The target is an anti-sigma factor antagonist from Alphaproteobacteria.

Target sequence: MNHNKRFSMKYAIDSTPEKIYITIEGRLTYTDYNTFNYITNAIGEYDNQQCVIDLAEVDFIDSAGLGMLLLARDKVSKNKGQIIIKSPQGQVNKMLELSKFDTIFLIER

Starting minibinder sequence: QRRRFDFKSQEEMERKAEELIERAENGSEEAREVAKEMEGFIKFLKEQGLEEEANEILQSLIENLDELLQ

The two are predicted to dock like this:
């Protein structure tokens, strides 16, 4: 899957019945909402599936990006799955800390 | 870990958020940035119909901004 577009979010999805692993690269902002919908549409194929959202290569998140992570969590919870946010860096990690996302998400750093 | 606010409705929580956003105009750069993101978050939640799901996150943002404005 090749999503090398200028100024857009890139992503990769690797899914098995037990785990869906989502890698995001670049930015997670309001302009990425339509692309992010492909990600949320991939969530929920299996009950009790673990969902990992790997943010190691994301260098910026805005308020809409926070909301997008919440959308993913809502989708995972409806299928009795677990969501893990993995490796937030720099500004992204700071934003997650300021927003107290640790109280809602399991964050693996 | 003590909650500072016990909101009885979504409207009460949003009213408090609006108050803090207004106060943040005269706060630190960090307070102004958090306020800007909180305002955008509230708008996004309303557009998506996620207000109830986001209550815990919004309350955490409110408490954080309030602390920055102390």
């Amino acid at each position: 899957m090749n999503h090398n577009k200028r100024f857009s979010m890139k992503y990769a999805i690797d899914s098995t019945p037990e785990k869906i692993y989502i890698t995001i690269e670049g930015r997670l902002t309001y302009t990425d909402y339509n692309t992010f919908n492909y990600i949320t549409n991939a969530i929920g194929e299996y009950d009790n599936q673990q969902c990992v959202i790997d943010l190691a290569e994301v260098d910026f998140i805005d308020s809409a990006g926070l909301g997008m992570l919440l959308l993913a969590r809502d989708k995972v919870s409806k299928n009795k799955g677990q969501i893990i946010i993995k490796s937030p860096q720099g500004q992204v990690n700071k934003m997650l800390e300021l927003s107290k996302f640790d109280t809602i998400f399991l964050i693996e750093r | 870990q003590r909650r500072r606010f016990d909101f009885k409705s979504q409207e009460e929580m949003e009213r408090k958020a609006e108050e803090l956003i207004e106060r943040a105009e005269n706060g630190s750069e960090e307070a102004r940035e958090v306020a800007k993101e909180m305002e955008g978050f509230i708008k996004f939640l309303k557009e998506q119909g996620l207000e109830e799901e986001a209550n815990e996150i919004l309350q955490s943002l409110i408490e954080n901004l309030d602390e920055l404005l102390q």

Every structure and binding outcome described here came from computational prediction, and none was measured.

## Variant 1: S60N

We began in the binder's third helix with S60N. The starting design had no reliable placement on the target, so the serine had no known partners. The change was predicted to be neutral. The variant's position was just as uncertain, and the starting sequence remained our working design.

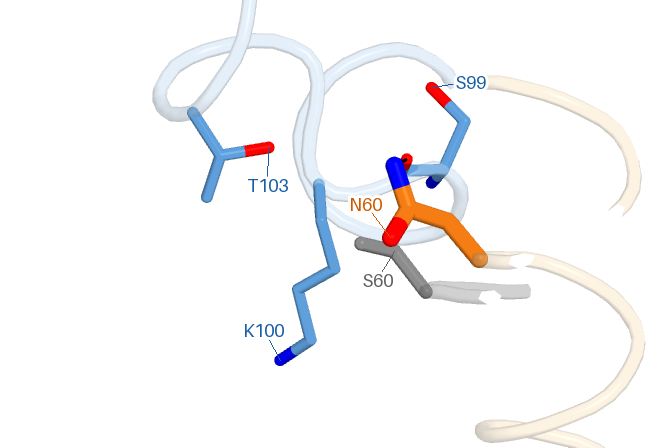
S60N near target S99, K100 and T103, with the old side chain in gray, the new one in orange and target residues in blue. Each close-up shows one of several predicted models, with close polar atoms joined by dashes; the description keeps to bonds found in a majority of the models.

## Variant 2: Q48H

Next came Q48H in the second helix, again with no contacts to go on. Predicted binding stayed about level. Exchanging one polar side chain for another had not settled the binder into place, and we left the change behind.

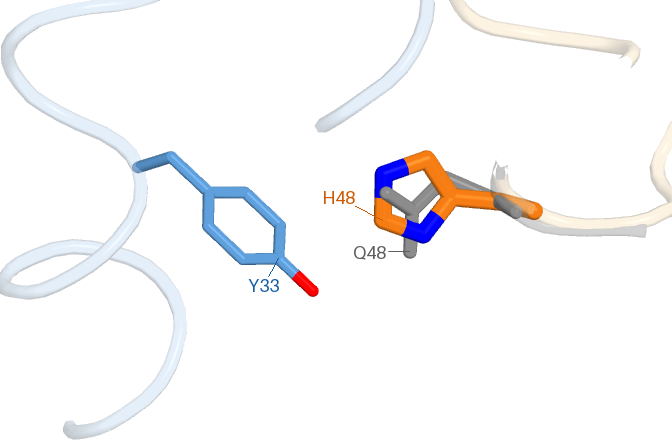
Q48H beside target Y33.

## Variant 3: G40I, E53D, I57V

This variant combined G40I in the second helix with E53D and I57V in the third. None of the old residues had an established partner. The modelled interface improved greatly, and this became the working design.

Now we had a well-defined complex. Binder I40 rested against target A64, and binder V57 against target F101. Binder D53 formed a salt bridge with target R73 and also touched target I104. Isoleucine offers a hydrophobic surface that glycine lacks and is more comfortable in a helix, while the shorter aspartate may have placed its charge well. Since the three arrived together, we could not credit any one.

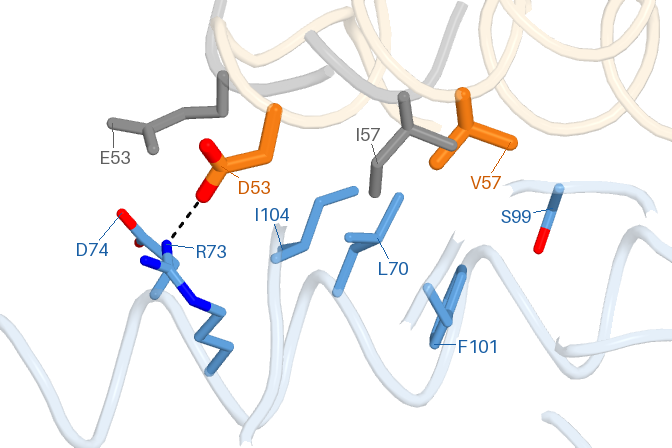
I57V and E53D among target L70, R73, D74, S99, F101 and I104.

## Variant 4: F44W, L61Q, N64Y

Here the changes were F44W, L61Q and N64Y. In the second helix, F44 lay among target Y30, Y33, A64, G67, M68 and L71. In the third, L61 and N64 both touched target L98, and N64 hydrogen-bonded to its backbone.

The combination was predicted to weaken binding severely, and we dropped it. The binder could no longer be placed reliably. Tryptophan may have overfilled the site, glutamine made a hydrophobic contact polar, and tyrosine added bulk; any of these could have been responsible.

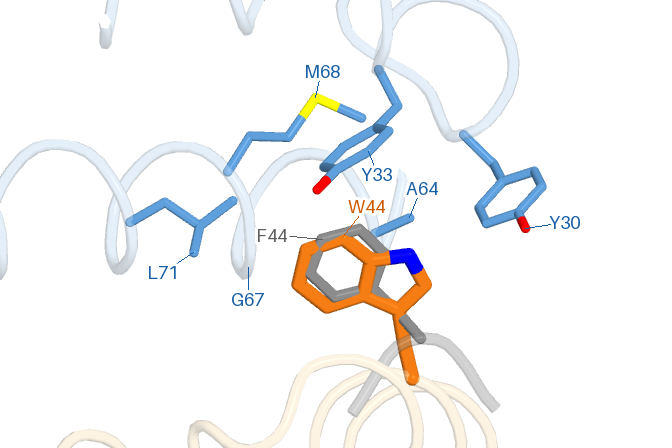
F44W among target Y30, Y33, A64, G67, M68 and L71.

## Variant 5: Q48Y, S60I, L61I

We then tried Q48Y, S60I and L61I. Binder Q48 lay against target Y33 and hydrogen-bonded to it, S60 sat against target S99 and K100, and L61 met target L98.

Affinity was expected to fall sharply, so none was kept. Again there was no dependable complex. Two side chains branched close to the backbone may have fitted poorly on the third helix, though the tyrosine could also have been at fault.

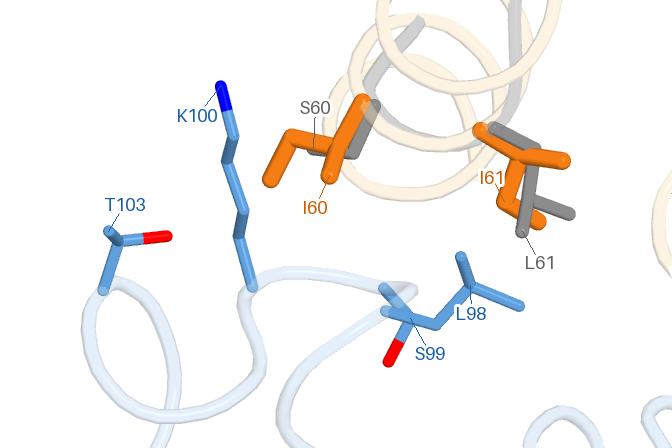
S60I and L61I laid onto the earlier design's pose, near target L98, S99, K100 and T103.

## Variant 6: S60Y

S60Y, on its own, replaced the small residue facing target S99 and K100 with an aromatic ring. It was predicted to be strongly deleterious and was discarded. This single change was enough to leave the binding mode unresolved, suggesting little room for bulk where the third helix passed this part of the target.

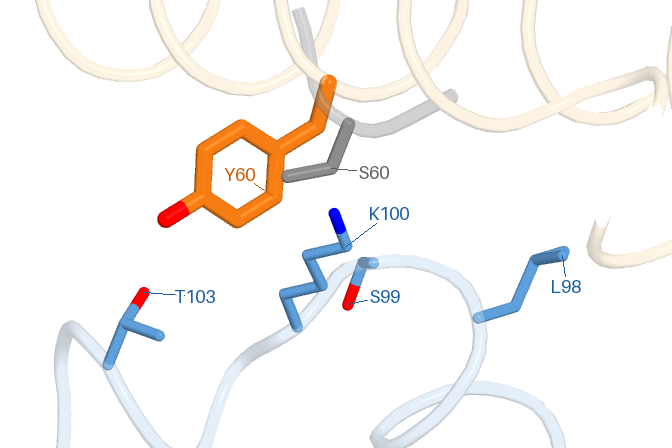
S60Y laid onto the earlier design's pose, near target L98, S99, K100 and T103.

## Variant 7: N64A

N64A trimmed the binder asparagine that touched target L98 and hydrogen-bonded to its backbone. The change was predicted to strengthen binding, and we carried it forward.

The alanine kept the contact with L98 and gave up the hydrogen bond. Why might that help? Alanine favors a helix more than asparagine does, and its methyl group suits a leucine neighbor. Those advantages probably outweighed a bond that had to compete with water.

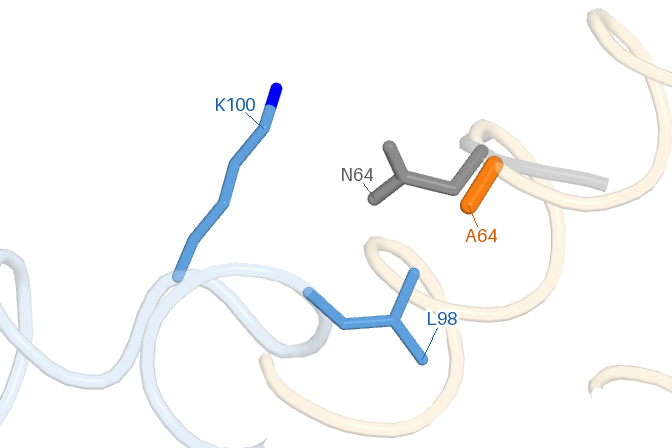
N64A beside target L98 and K100.

## Variant 8: Q48H

We returned to Q48H, this time with the glutamine touching target Y33 and L71 and hydrogen-bonding to Y33. The modelled interface deteriorated badly, and the working design kept its glutamine.

Histidine preserved all those local contacts; the differences lay elsewhere. Binder I40 left target A64, and binder E47 left target Y30. Binder D53 lost its salt bridge to target R73 and came close to the like-charged target D74. The binder may have shifted as a whole, although the contacts at position 48 did not explain why.

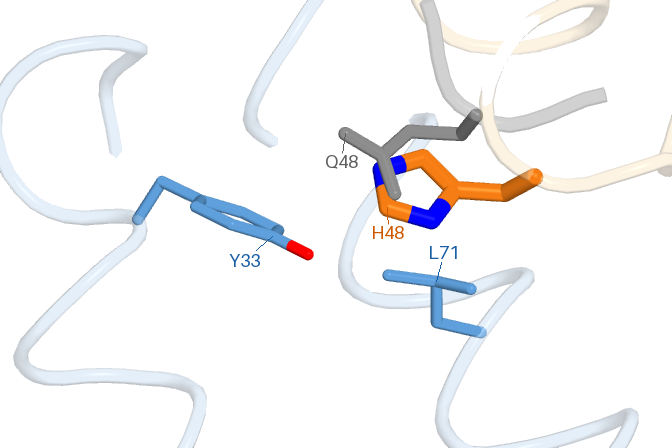
Q48H beside target Y33 and L71.

## Variant 9: V34L, L50H, L61I

This set comprised V34L, L50H and L61I. Binder V34, in the second helix, and L61 flanked target L98, while L50, in the loop between the second and third helices, touched target G67 and L71.

Together they were expected to reduce affinity, and we set them aside. Binder L34 still met target L98, but I61 only grazed it, and H50 found no stable partner. Binder F44 also lost target Y30. Thinner hydrophobic contact was a plausible cause, though we could not divide it among the changes.

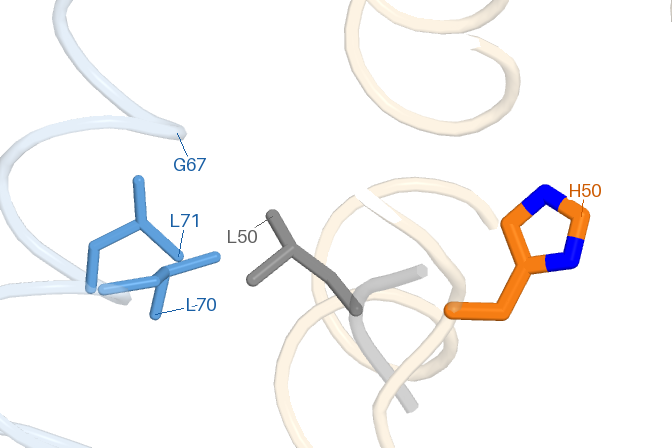
L50H near target G67, L70 and L71.

## Variant 10: E37Q

E37Q removed a charge from the second helix. The glutamate touched target D62 and M95 and made hydrogen bonds with both the backbone and side chain of target S63.

The prediction showed essentially no effect on binding, so E37 stayed. Glutamine retained everything except the bond to the serine's side chain. The charge therefore seemed dispensable, or perhaps relief from repulsion by target D62 offset the lost bond.

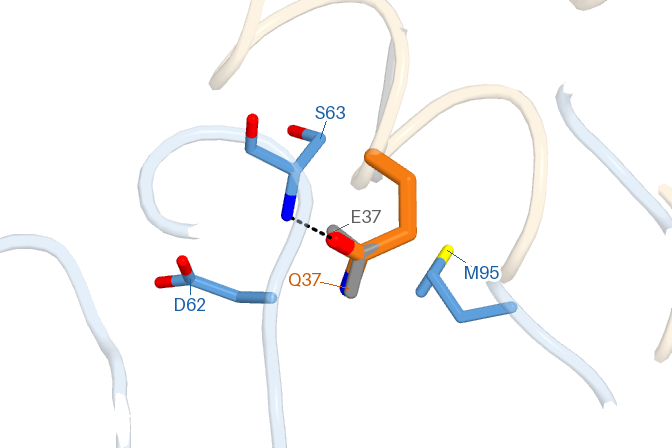
E37Q among target D62, S63 and M95.

## Variant 11: E37L, F44T, A64Y

Next we combined E37L, F44T and A64Y. These replaced the binder's hydrogen-bonding partner for target S63, its ring in the hydrophobic patch around target M68, and its alanine against target L98.

A large loss of binding was predicted, and the variant went no further. No trustworthy complex emerged. Leucine's side chain cannot hydrogen-bond, threonine would leave much of the patch uncovered, and tyrosine could crowd the target's L98. Each was a reasonable suspect.

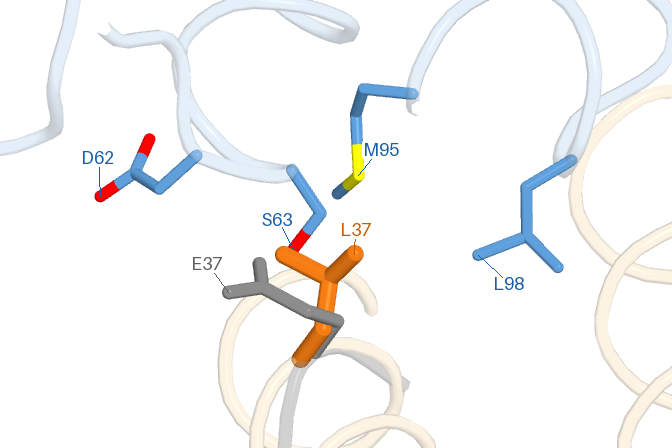
E37L laid onto the earlier design's pose, near target D62, S63, M95 and L98.

## Variant 12: K43M, F44N, Q48W

K43M, F44N and Q48W all fell in the second helix. K43 only brushed target Y30, F44 covered the hydrophobic patch, and Q48 touched target Y33 and L71.

These changes were predicted to be highly deleterious and were not retained. The binder's placement became uncertain, as it had in every variant that replaced F44. That pointed toward phenylalanine as an anchor, but it had always been changed in company, here with a bulky tryptophan nearby.

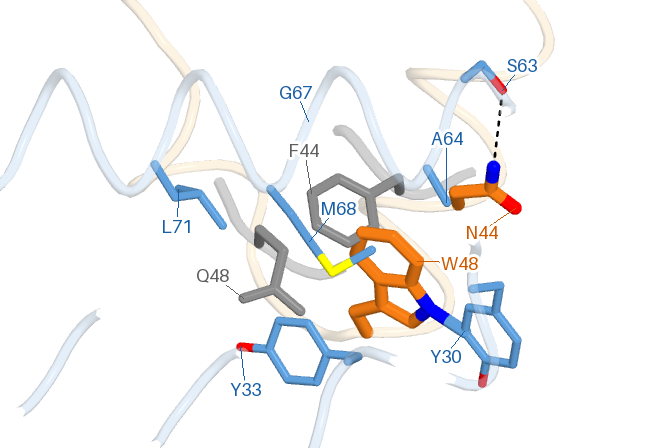
F44N and Q48W among target Y30, Y33, S63, A64, G67, M68 and L71.

## Variant 13: M38V, Q48H, S60N

Now came M38V, Q48H and S60N. In the second helix, M38 had no persistent target contact, and Q48 met target Y33 and L71. S60 touched target S99 and K100, hydrogen-bonding to the backbone of S99.

The trio was expected to enhance affinity, and all three entered the working design. Binder V38 stayed clear of the target, N60 reproduced the serine's contacts, and H48 kept its bond to target Y33 but lost L71. Binder F44 lost target Y30. Nothing in those contacts explained the gain. Notice that Q48H alone had been predicted to do considerable harm, so its effect apparently depended on the accompanying changes.

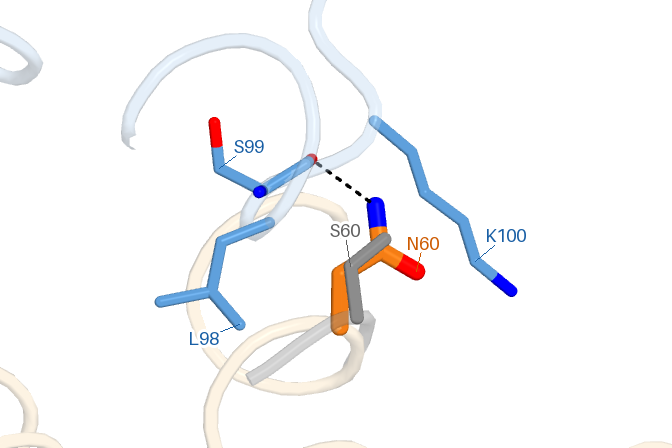
S60N beside target L98, S99 and K100.

## Variant 14: H48A

H48A removed the ring that touched and hydrogen-bonded to target Y33. The modelled interface was about as good as before, and we stayed with histidine.

The alanine touched target L71 instead, while binder E47 picked up target Y33 and binder F44 regained target Y30. Neighbors seemed able to compensate, making that hydrogen bond optional.

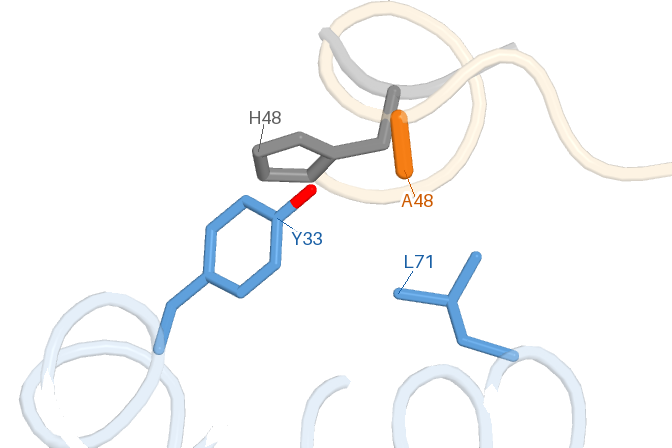
H48A near target Y33 and L71.

## Variant 15: E56K

E56K reversed the charge of a third-helix residue lying against target I104. It was predicted to be neutral and was not adopted. Lysine made only glancing contact with I104, and binder E37 lost some contact with target S63. With no charged partner at stake, the sign of this charge probably mattered little.

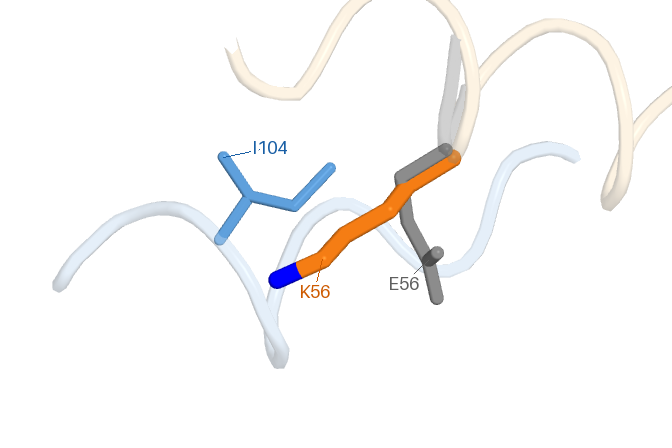
E56K beside target I104.

## Variant 16: E51K

With E51K we reversed a charge in the binder's loop, where the glutamate sat against the likewise negative target D74. Expected affinity hardly moved, and E51 remained.

You might have anticipated a salt bridge, but the lysine made no lasting target contact, while binder F44 regained target Y30. Water may have screened the original repulsion, leaving little to gain.

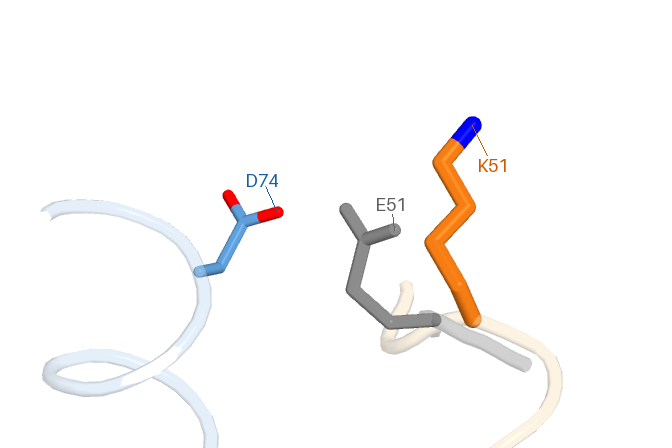
E51K near target D74.

## Variant 17: V57I

V57I restored the starting residue where valine touched target L70 and F101. Binding was predicted to be roughly unchanged, so we kept valine.

Isoleucine held on to target F101, lost L70, and reached S99 and I104. The site appeared to accept either side chain, hinting that the predicted gain in variant 3 owed more to G40I, E53D or both.

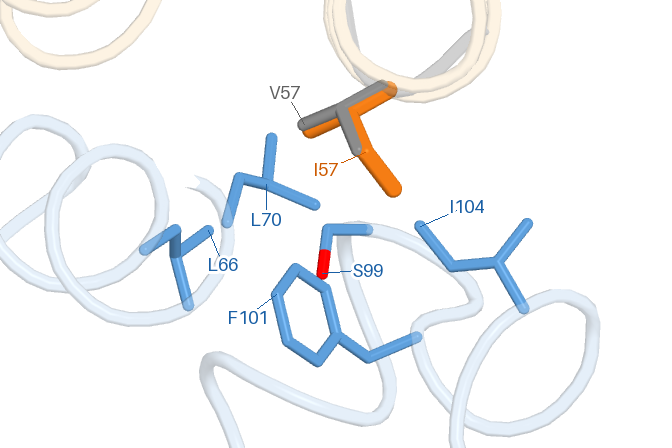
V57I among target L66, L70, S99, F101 and I104.

## Variant 18: V34A, I40Q, F41V

V34A, I40Q and F41V altered three hydrophobic residues of the second helix. V34 touched target L98, and I40 touched target A64. F41 lay against target S63 and L70, with its backbone hydrogen-bonded to S63.

The modelled interface deteriorated drastically, and we rejected the set. The binder no longer had a well-defined position. Shrinking two side chains and making another polar probably removed too much hydrophobic surface, though their separate costs remained unknown.

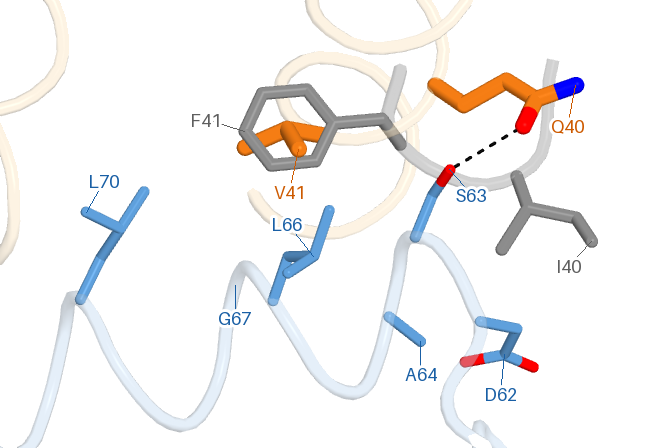
F41V and I40Q among target D62, S63, A64, L66, G67 and L70.

## What the predictions favored

The best design was variant 13, carrying M38V, G40I, Q48H, E53D, I57V, S60N and N64A. It had a confidently modelled interface and was predicted to bind far better than the start.

Final sequence: QRRRFDFKSQEEMERKAEELIERAENGSEEAREVAKEVEIFIKFLKEHGLEEDANEVLQNLIEALDELLQ

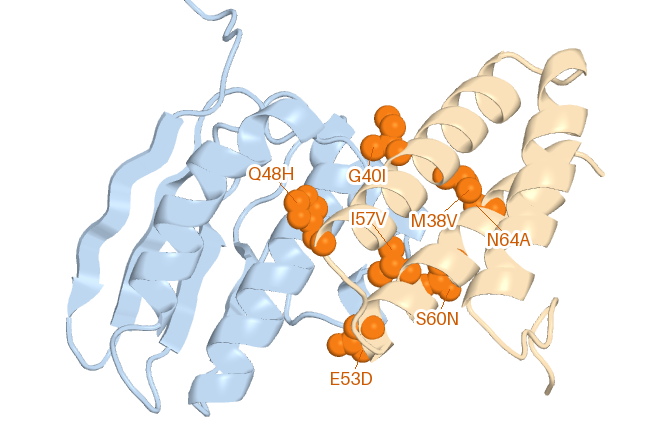
The whole final complex, with the target in pale blue, the binder in pale orange and side chains that differ from the start as orange spheres.

So what did this target want? The predictions favored a hydrophobic face spread over two helices. On the second, F44 covered target Y33, A64, G67, M68 and L71, supported by I40 against target A64 and F41 against target S63 and L70. On the third, valine or isoleucine at 57 met target F101. Binder V34, L61 and A64 gathered around target L98, with alanine preferred to asparagine at 64.

Around that core, the models accepted glutamate or glutamine at 37 to hydrogen-bond with target S63, and a compact polar serine or asparagine at 60 for the backbone of target S99. Aspartate at 53 paired with target R73. Charge at 51 and 56 mattered little, while the choice at 48 depended on context.

Finally, the predictions argued against a bulky ring at 60 and, on evidence from combined changes only, against tyrosine at 64, replacing F44 or L61, or making the other hydrophobic contacts smaller or more polar.